DUF4242 domain protein: nanobody design notes

The target was a bacterial protein containing a DUF4242 domain, a family named for its unknown function. The sequence used may be one domain of a longer protein.

Target sequence: MHRYMVVRTFPAGALAGLDAAGKKAVNKCNSTHNVKWVYSYANADKTKTFCIYEGPNEQAIRDAAASNKIPVDDIIEIPVVLKPK

The binder was a nanobody of 126 residues, numbered sequentially along the chain rather than by an antibody scheme.

Starting binder: EVQLVESGGGLVQPGGSLRLSCAASGRTSSVYAYAWFRQAPGQEREFVAGIRVSGGTTLYADSVRGRFTNSRDNSKNTLYLQMNSLRAEDTAVYYCAADPDPVFSFYFLPESVDYWGQGTLVTVSS

Every structure and every verdict on binding here was computed; nothing was measured in a laboratory.

The site was a mostly nonpolar surface. One target loop, Phe10 to Asp19, supplied much of it, beside helix residues Gly22, Ala25 and Val26 and a second stretch, Asn68 to Pro71. Lys69 and Asp19 added charge. The binder's third loop (CDR3) did most of the work. Its Tyr107 sat among target Phe10, Leu15, Leu18, Val26, Asn68 and Ile70, while Phe106, Phe108, Leu109 and Pro110 covered neighboring ground. Binder Asp101 formed a salt bridge with target Lys69, and Arg52 in CDR2 formed one with target Asp19. Each design below was compared with the best so far, called the reference.

Per the model, Val103→His probably impaired recognition of the target, so the reference stayed as it was. Val103, in CDR3, had rested against target Asn68 and Lys69; His103 kept only marginal contact with them. Contacts from Leu59, Tyr107 and Leu109 also thinned. A likely reason is that a small nonpolar side chain suited this spot better than a larger, more polar one.

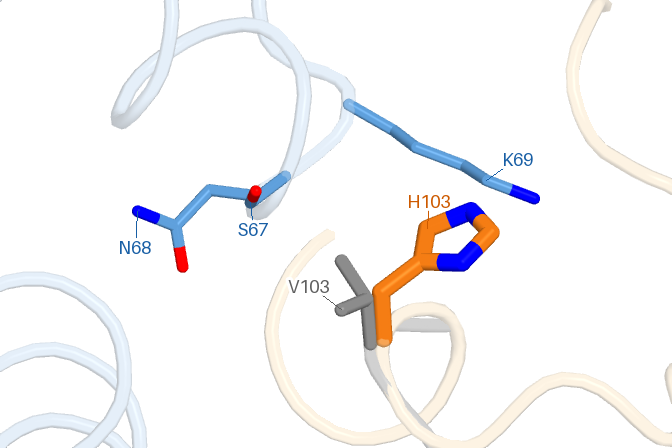
Close-up of Val103→His with target Ser67, Asn68 and Lys69; the old side chain is gray, the new one orange and the target's residues blue. Only one of the repeated predictions is pictured each time, with dashes for its possible hydrogen bonds; some don't hold up in repeat predictions, and the text doesn't count them.

Note on Ser105→Glu: predicted binding stayed put, and the swap was not carried forward. This CDR3 position sat at the margin, with only a faint contact to target Gly17 before and after. Tyr107 lost its contact with Phe10, and Phe108 lost Gly17. The added negative charge probably mattered little because it met no close partner.

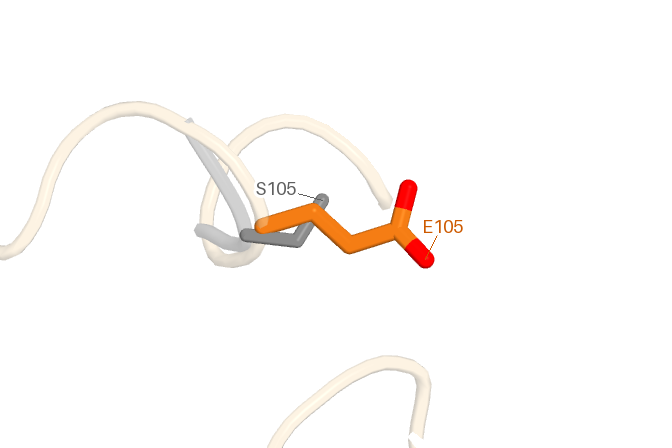
Close-up of Ser105→Glu, with no target residue close enough to be drawn.

According to the prediction, Ser112→Asn made the binder better at holding the target, and it became the new reference. Ser112, near the end of CDR3, had hardly met target Lys69. The Asn112 side chain lay against Lys69 and hydrogen-bonded to its backbone. The longer polar side chain could plausibly reach what serine could not. Asp101 lost some packing on Lys69 but kept its salt bridge.

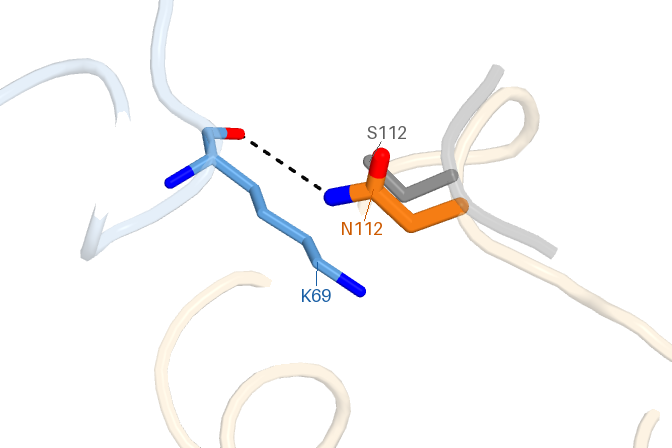
Close-up of Ser112→Asn with target Lys69.

The Asp101→Ser + Tyr107→His + Phe108→Ile variant's affinity was predicted to sink far below the reference, which stayed in place. All three swaps fell in CDR3. Before them, Asp101 paired with target Lys69, Tyr107 filled the nonpolar pocket, and Phe108 covered Ala14, Ala16 and Gly17. Afterward the model could not place the binder reliably. Losing a charge and two aromatic rings together probably hurt, but the shares cannot be separated.

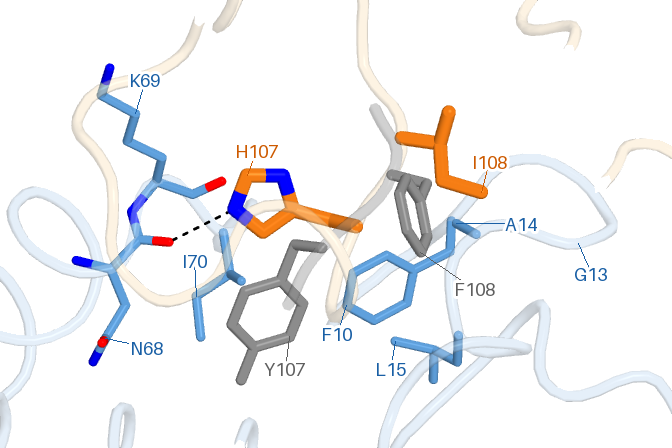
Close-up of Tyr107→His and Phe108→Ile with target Phe10, Gly13, Ala14, Leu15, Asn68, Lys69 and Ile70.

Per the model, Asp101→Glu + Phe106→Ser + Leu109→Val probably impaired recognition of the target severely, and none of the swaps was kept. Phe106 had covered target Gly22, Ala25 and Val26, while Leu109 had met Phe10, Pro11 and Ile70. The new binding pose was too uncertain to read. Glu101 kept the negative charge, so lost nonpolar surface at 106 and 109 is a reasonable suspect, though not a proven one.

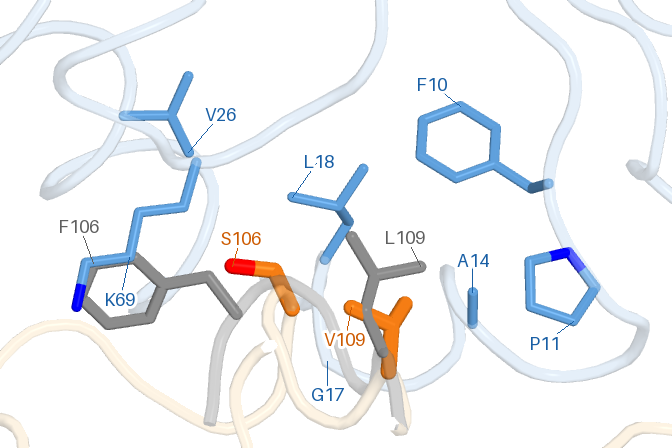
Close-up of Phe106→Ser and Leu109→Val, the variant laid onto the earlier design's pose, with target Phe10, Pro11, Ala14, Gly17, Leu18, Val26 and Lys69.

Note on Leu109→Glu: predicted binding went down sharply, and the reference was unchanged. This single CDR3 swap put a negative charge where leucine had met target Phe10, Pro11 and Ile70. The model gave no dependable placement for the result. Burying a charge against nonpolar residues is costly, which probably explains the drop.

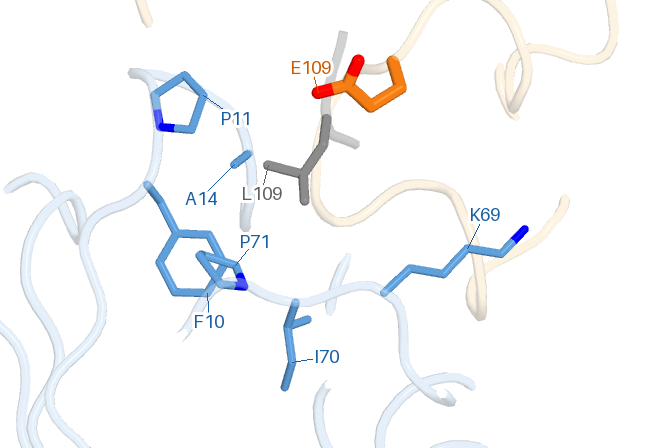
Close-up of Leu109→Glu with target Phe10, Pro11, Ala14, Lys69, Ile70 and Pro71.

According to the prediction, Phe108→Trp made the binder worse at holding the target, so Phe108 stayed in the reference. Trp108, in CDR3, kept the backbone-to-backbone hydrogen bond with target Ala14 and the packing on Ala14 and Ala16, but lost Gly17. Phe106 also lost Val26. The larger ring system may simply have fitted less well.

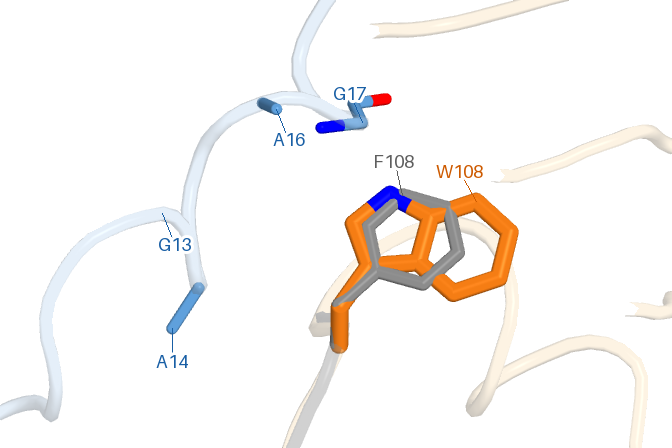
Close-up of Phe108→Trp with target Gly13, Ala14, Ala16 and Gly17.

The Leu59→Ile variant's affinity was predicted to stay level with the reference, which kept leucine. Position 59, in CDR2, had touched target Gly17; isoleucine touched Ala16 as well. Against that, Phe106 lost Val26, and Tyr107 lost Phe10 and Asn68. The two side chains are alike in size and polarity, which fits the small effect.

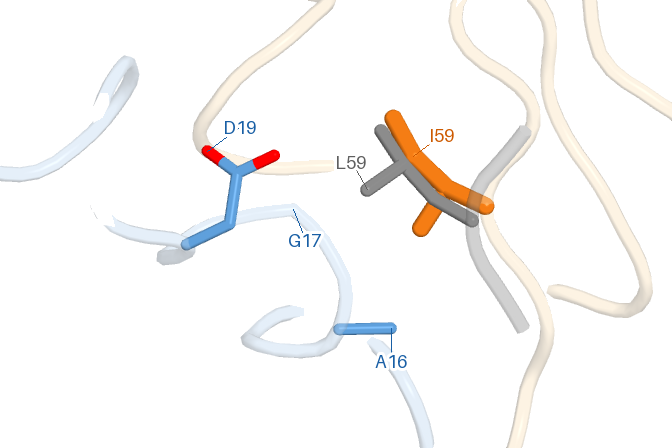
Close-up of Leu59→Ile with target Ala16, Gly17 and Asp19.

Per the model, Phe106→Leu probably left recognition of the target intact, and the reference kept phenylalanine. Leu106, in CDR3, met the same target residues as before: Gly22, Ala25 and Val26. A sizeable nonpolar side chain seemed to be enough to cover this patch, with or without a ring.

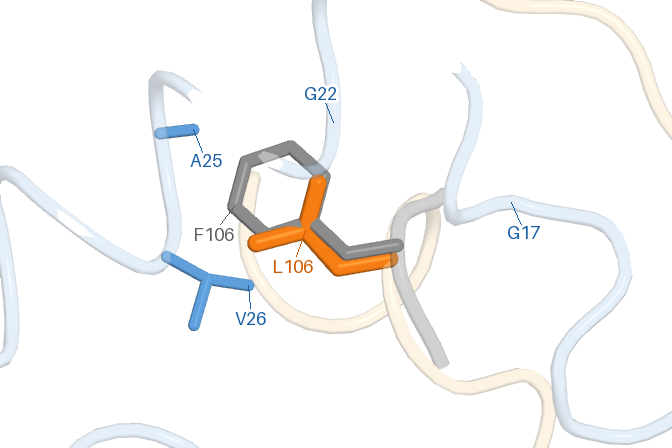
Close-up of Phe106→Leu with target Gly17, Gly22, Ala25 and Val26.

Note on Asp101→Tyr: predicted binding went down by a large margin, and the swap was dropped. Asp101, in CDR3, had held target Lys69 through a salt bridge. Tyr101 only grazed Ser67 and Lys69, while Phe106 lost Val26 and Tyr107 lost Asn68. Tyrosine carries no negative charge to pair with lysine, probably the main cost.

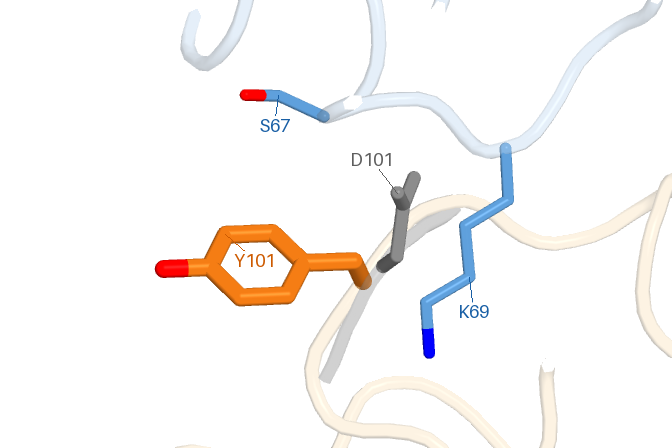
Close-up of Asp101→Tyr, the old binder laid onto the new pose, with target Ser67 and Lys69.

According to the prediction, Tyr107→Arg made the binder far worse at holding the target, and the reference stood. Tyr107, in CDR3, had the widest set of target contacts: Phe10, Leu15, Leu18, Val26, Asn68 and Ile70. With arginine, no trustworthy pose remained. A positive charge was probably a poor replacement for an aromatic ring in such nonpolar surroundings.

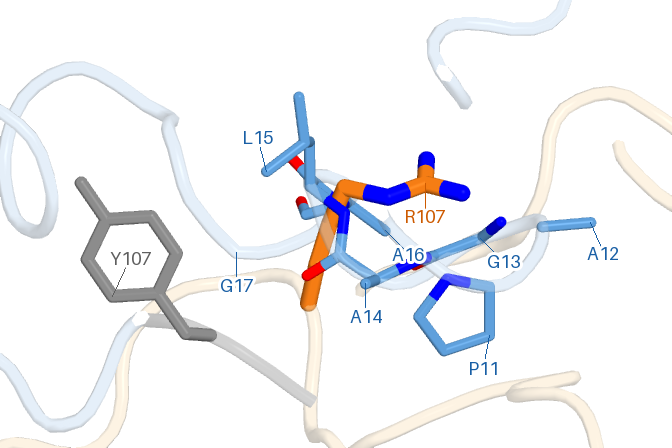
Close-up of Tyr107→Arg, the variant laid onto the earlier design's pose, with target Pro11, Ala12, Gly13, Ala14, Leu15, Ala16 and Gly17.

The Phe106→Tyr variant's affinity was predicted to rise above the reference, and Tyr106 was carried forward. It met the same target residues as phenylalanine: Gly22, Ala25 and Val26. Elsewhere, Leu109 gained Ala14 and Phe108 lost Ala16. The ring was retained and a hydroxyl added, but the contacts do not show why this helped.

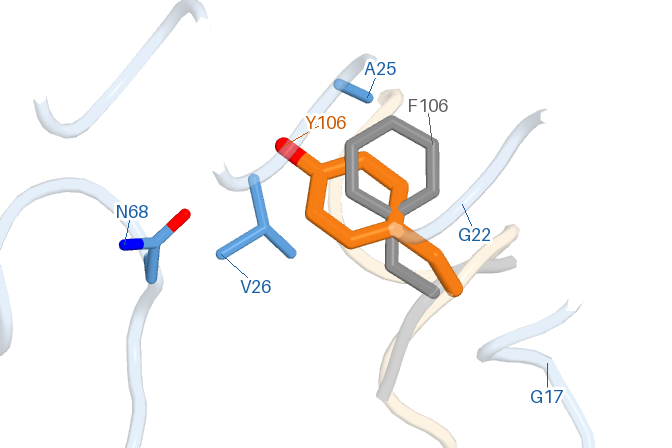
Close-up of Phe106→Tyr with target Gly17, Gly22, Ala25, Val26 and Asn68.

Per the model, Glu111→Arg probably left recognition of the target intact, and Glu111 was retained. Neither side chain at this CDR3 position made a steady target contact. Phe108 gained Ala16 while Leu109 lost Ala14. Even a reversal of charge seemed to matter little this far from a partner.

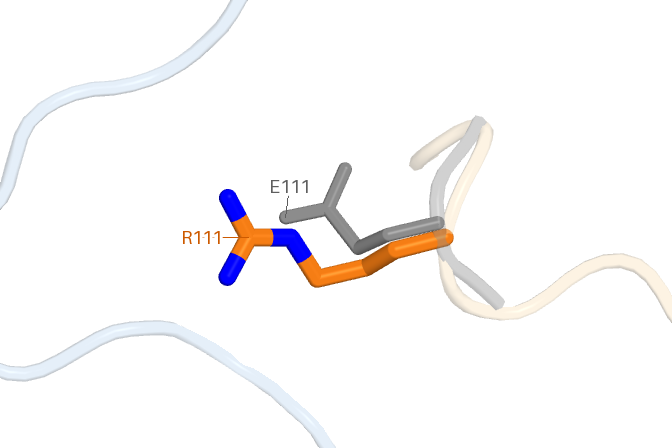
Close-up of Glu111→Arg, with no target residue close enough to be drawn.

Note on Tyr34→Met: predicted binding stayed put, and the reference did not change. Position 34, in CDR1, had no steady contact with the target before or after the swap. That absence probably explains the flat result.

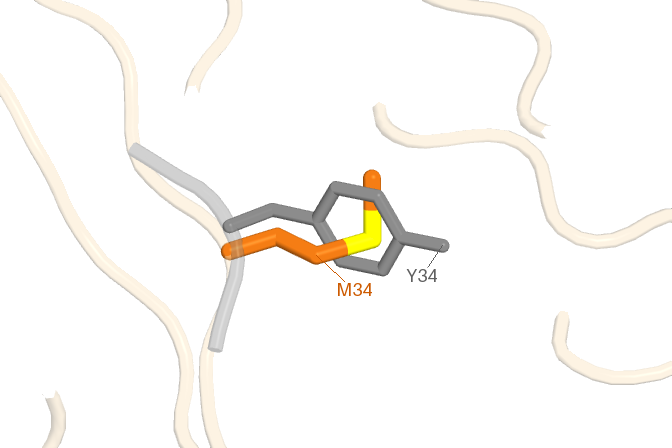
Close-up of Tyr34→Met, with no target residue close enough to be drawn.

According to the prediction, Asn112→Leu made the binder far worse at holding the target, so Asn112 stayed. Leu112 still packed on target Lys69, but the hydrogen bond to its backbone was gone. Tyr106 lost Val26, Tyr107 lost Asn68 and Leu109 lost Ile70, while Phe108 gained Ala16. Leucine's side chain cannot form hydrogen bonds, a likely part of the loss.

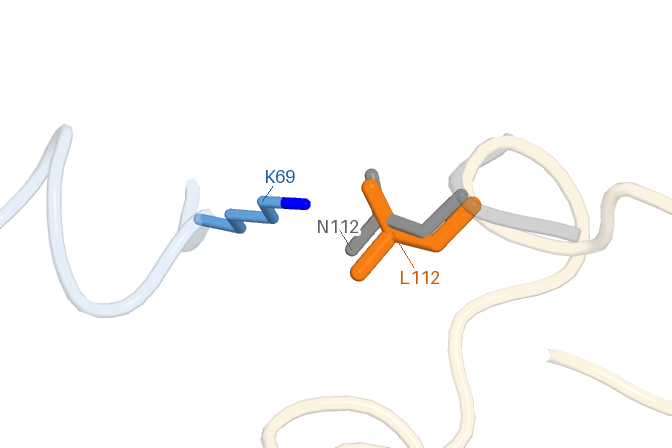
Close-up of Asn112→Leu with target Lys69.

The Arg52→Tyr + Tyr106→Asp + Tyr107→Lys variant's affinity was predicted to sink far below the reference, which was kept. Arg52, in CDR2, had paired with target Asp19 and hydrogen-bonded to the backbone of Gly17. The two CDR3 tyrosines had covered nonpolar surface. No clear binding pose emerged afterward. Charges replacing both rings, and the lost Arg52 charge, may all have contributed; this design cannot rank them.

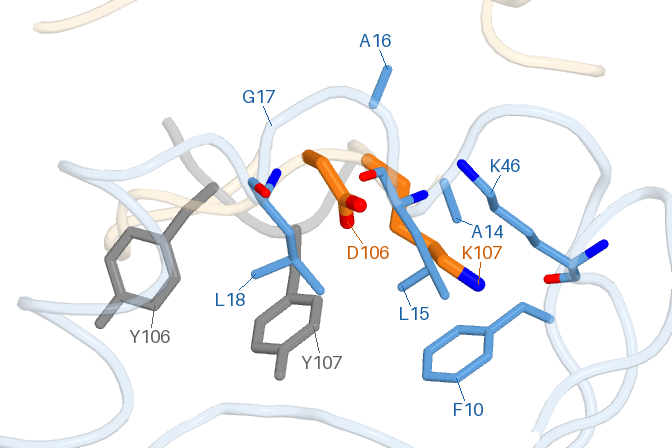
Close-up of Tyr107→Lys and Tyr106→Asp, the variant laid onto the earlier design's pose, with target Phe10, Ala14, Leu15, Ala16, Gly17, Leu18 and Lys46.

Per the model, Val103→Leu probably impaired recognition of the target, and Val103 remained. Leu103 still packed on target Asn68, as valine had. Around it, Tyr106 lost Val26, Tyr107 lost Asn68 and Leu109 lost Ala14, although Phe108 gained Ala14 and Ala16. The extra bulk may have disturbed its neighbors.

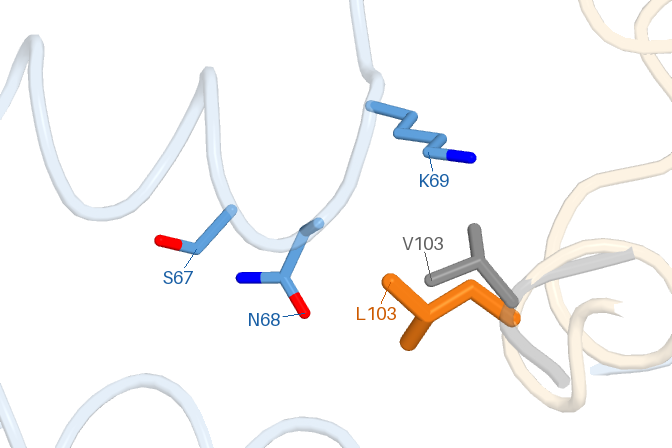
Close-up of Val103→Leu with target Ser67, Asn68 and Lys69.

Note on Tyr32→Ala + Tyr34→Met + Leu109→Ile: predicted binding went up, and all three swaps entered the reference. Positions 32 and 34, in CDR1, made no steady target contact before or after. Ile109 kept Phe10 and Ile70 but gave up Pro11 and Ala14, while Phe108 gained Ala14 and Ala16. Tyr34→Met had been neutral alone, so the gain may lie with Ala32, Ile109 or the combination. The contacts do not settle it.

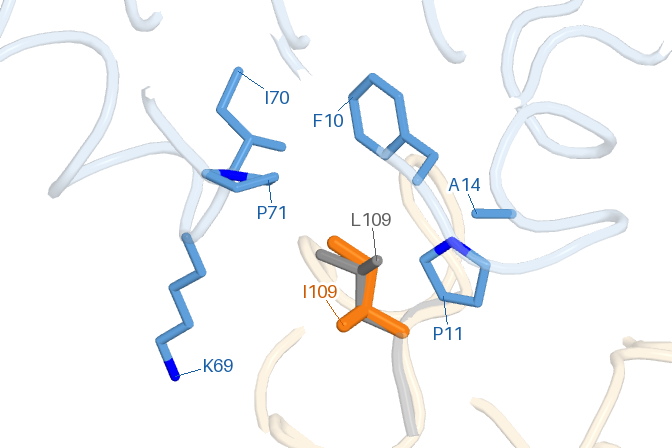
Close-up of Leu109→Ile with target Phe10, Pro11, Ala14, Lys69, Ile70 and Pro71.

According to the prediction, Leu59→Trp made the binder no better or worse at holding the target, and Leu59 was kept. Trp59 packed on target Ala16 and Gly17, and its side chain hydrogen-bonded to the backbone of Ala16. Meanwhile Phe47 lost a backbone-to-backbone hydrogen bond with Ala12, Tyr107 lost Asn68 and Phe108 lost Ala16. Gains and losses may have offset each other.

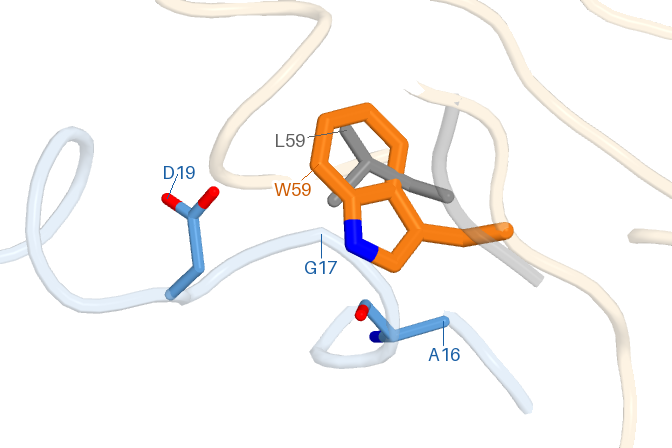
Close-up of Leu59→Trp with target Ala16, Gly17 and Asp19.

The overall best was therefore the reference carrying Tyr32→Ala, Tyr34→Met, Phe106→Tyr, Leu109→Ile and Ser112→Asn. It was predicted to bind far better than the starting binder, with a confidently modelled interface.

Final binder: EVQLVESGGGLVQPGGSLRLSCAASGRTSSVAAMAWFRQAPGQEREFVAGIRVSGGTTLYADSVRGRFTNSRDNSKNTLYLQMNSLRAEDTAVYYCAADPDPVFSYYFIPENVDYWGQGTLVTVSS

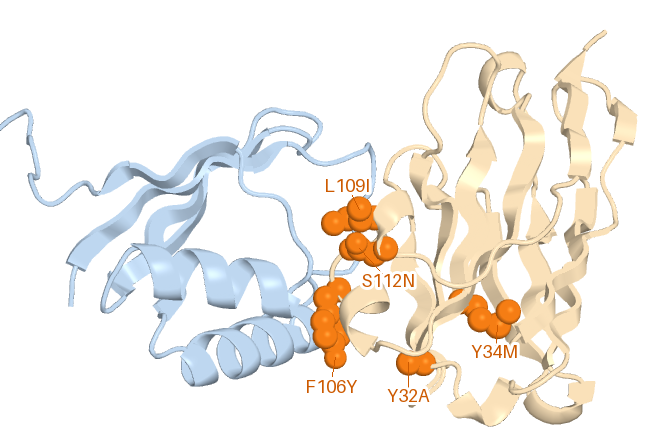
The whole final complex, with the target pale blue, the binder pale orange and the side chains that differ from the start shown as orange spheres.

For this target, the predictions favored a CDR3 that covers the nonpolar surface with well-fitted side chains and holds Lys69 at its edge. Position 107 wanted its tyrosine: arginine alone was very costly, and histidine and lysine appeared only in failed combinations. Position 106 accepted phenylalanine or leucine and did best with tyrosine; serine and aspartate there came only in combinations that fared badly. Phenylalanine at 108 was preferred to tryptophan. Position 109 called for a nonpolar side chain, and glutamate was strongly disfavored. Isoleucine worked there within a successful combination and valine sat in a poor one, so neither has been judged alone.

Around Lys69, the predictions favored aspartate at 101 for its salt bridge and asparagine at 112 for its hydrogen bond to the backbone. Tyrosine at 101 and leucine at 112 were both expected to cost much; glutamate at 101 was never isolated. Valine suited 103 better than histidine or leucine. In CDR2, position 59 tolerated leucine, isoleucine or tryptophan, while Arg52 is worth keeping for its contacts with Asp19 and Gly17, though its own contribution was not tested separately. Positions 34, 105 and 111 looked permissive for the single swaps tried. The main things to avoid are charges facing the nonpolar surface, loss of the partners to Lys69, and added bulk at 103 or 108.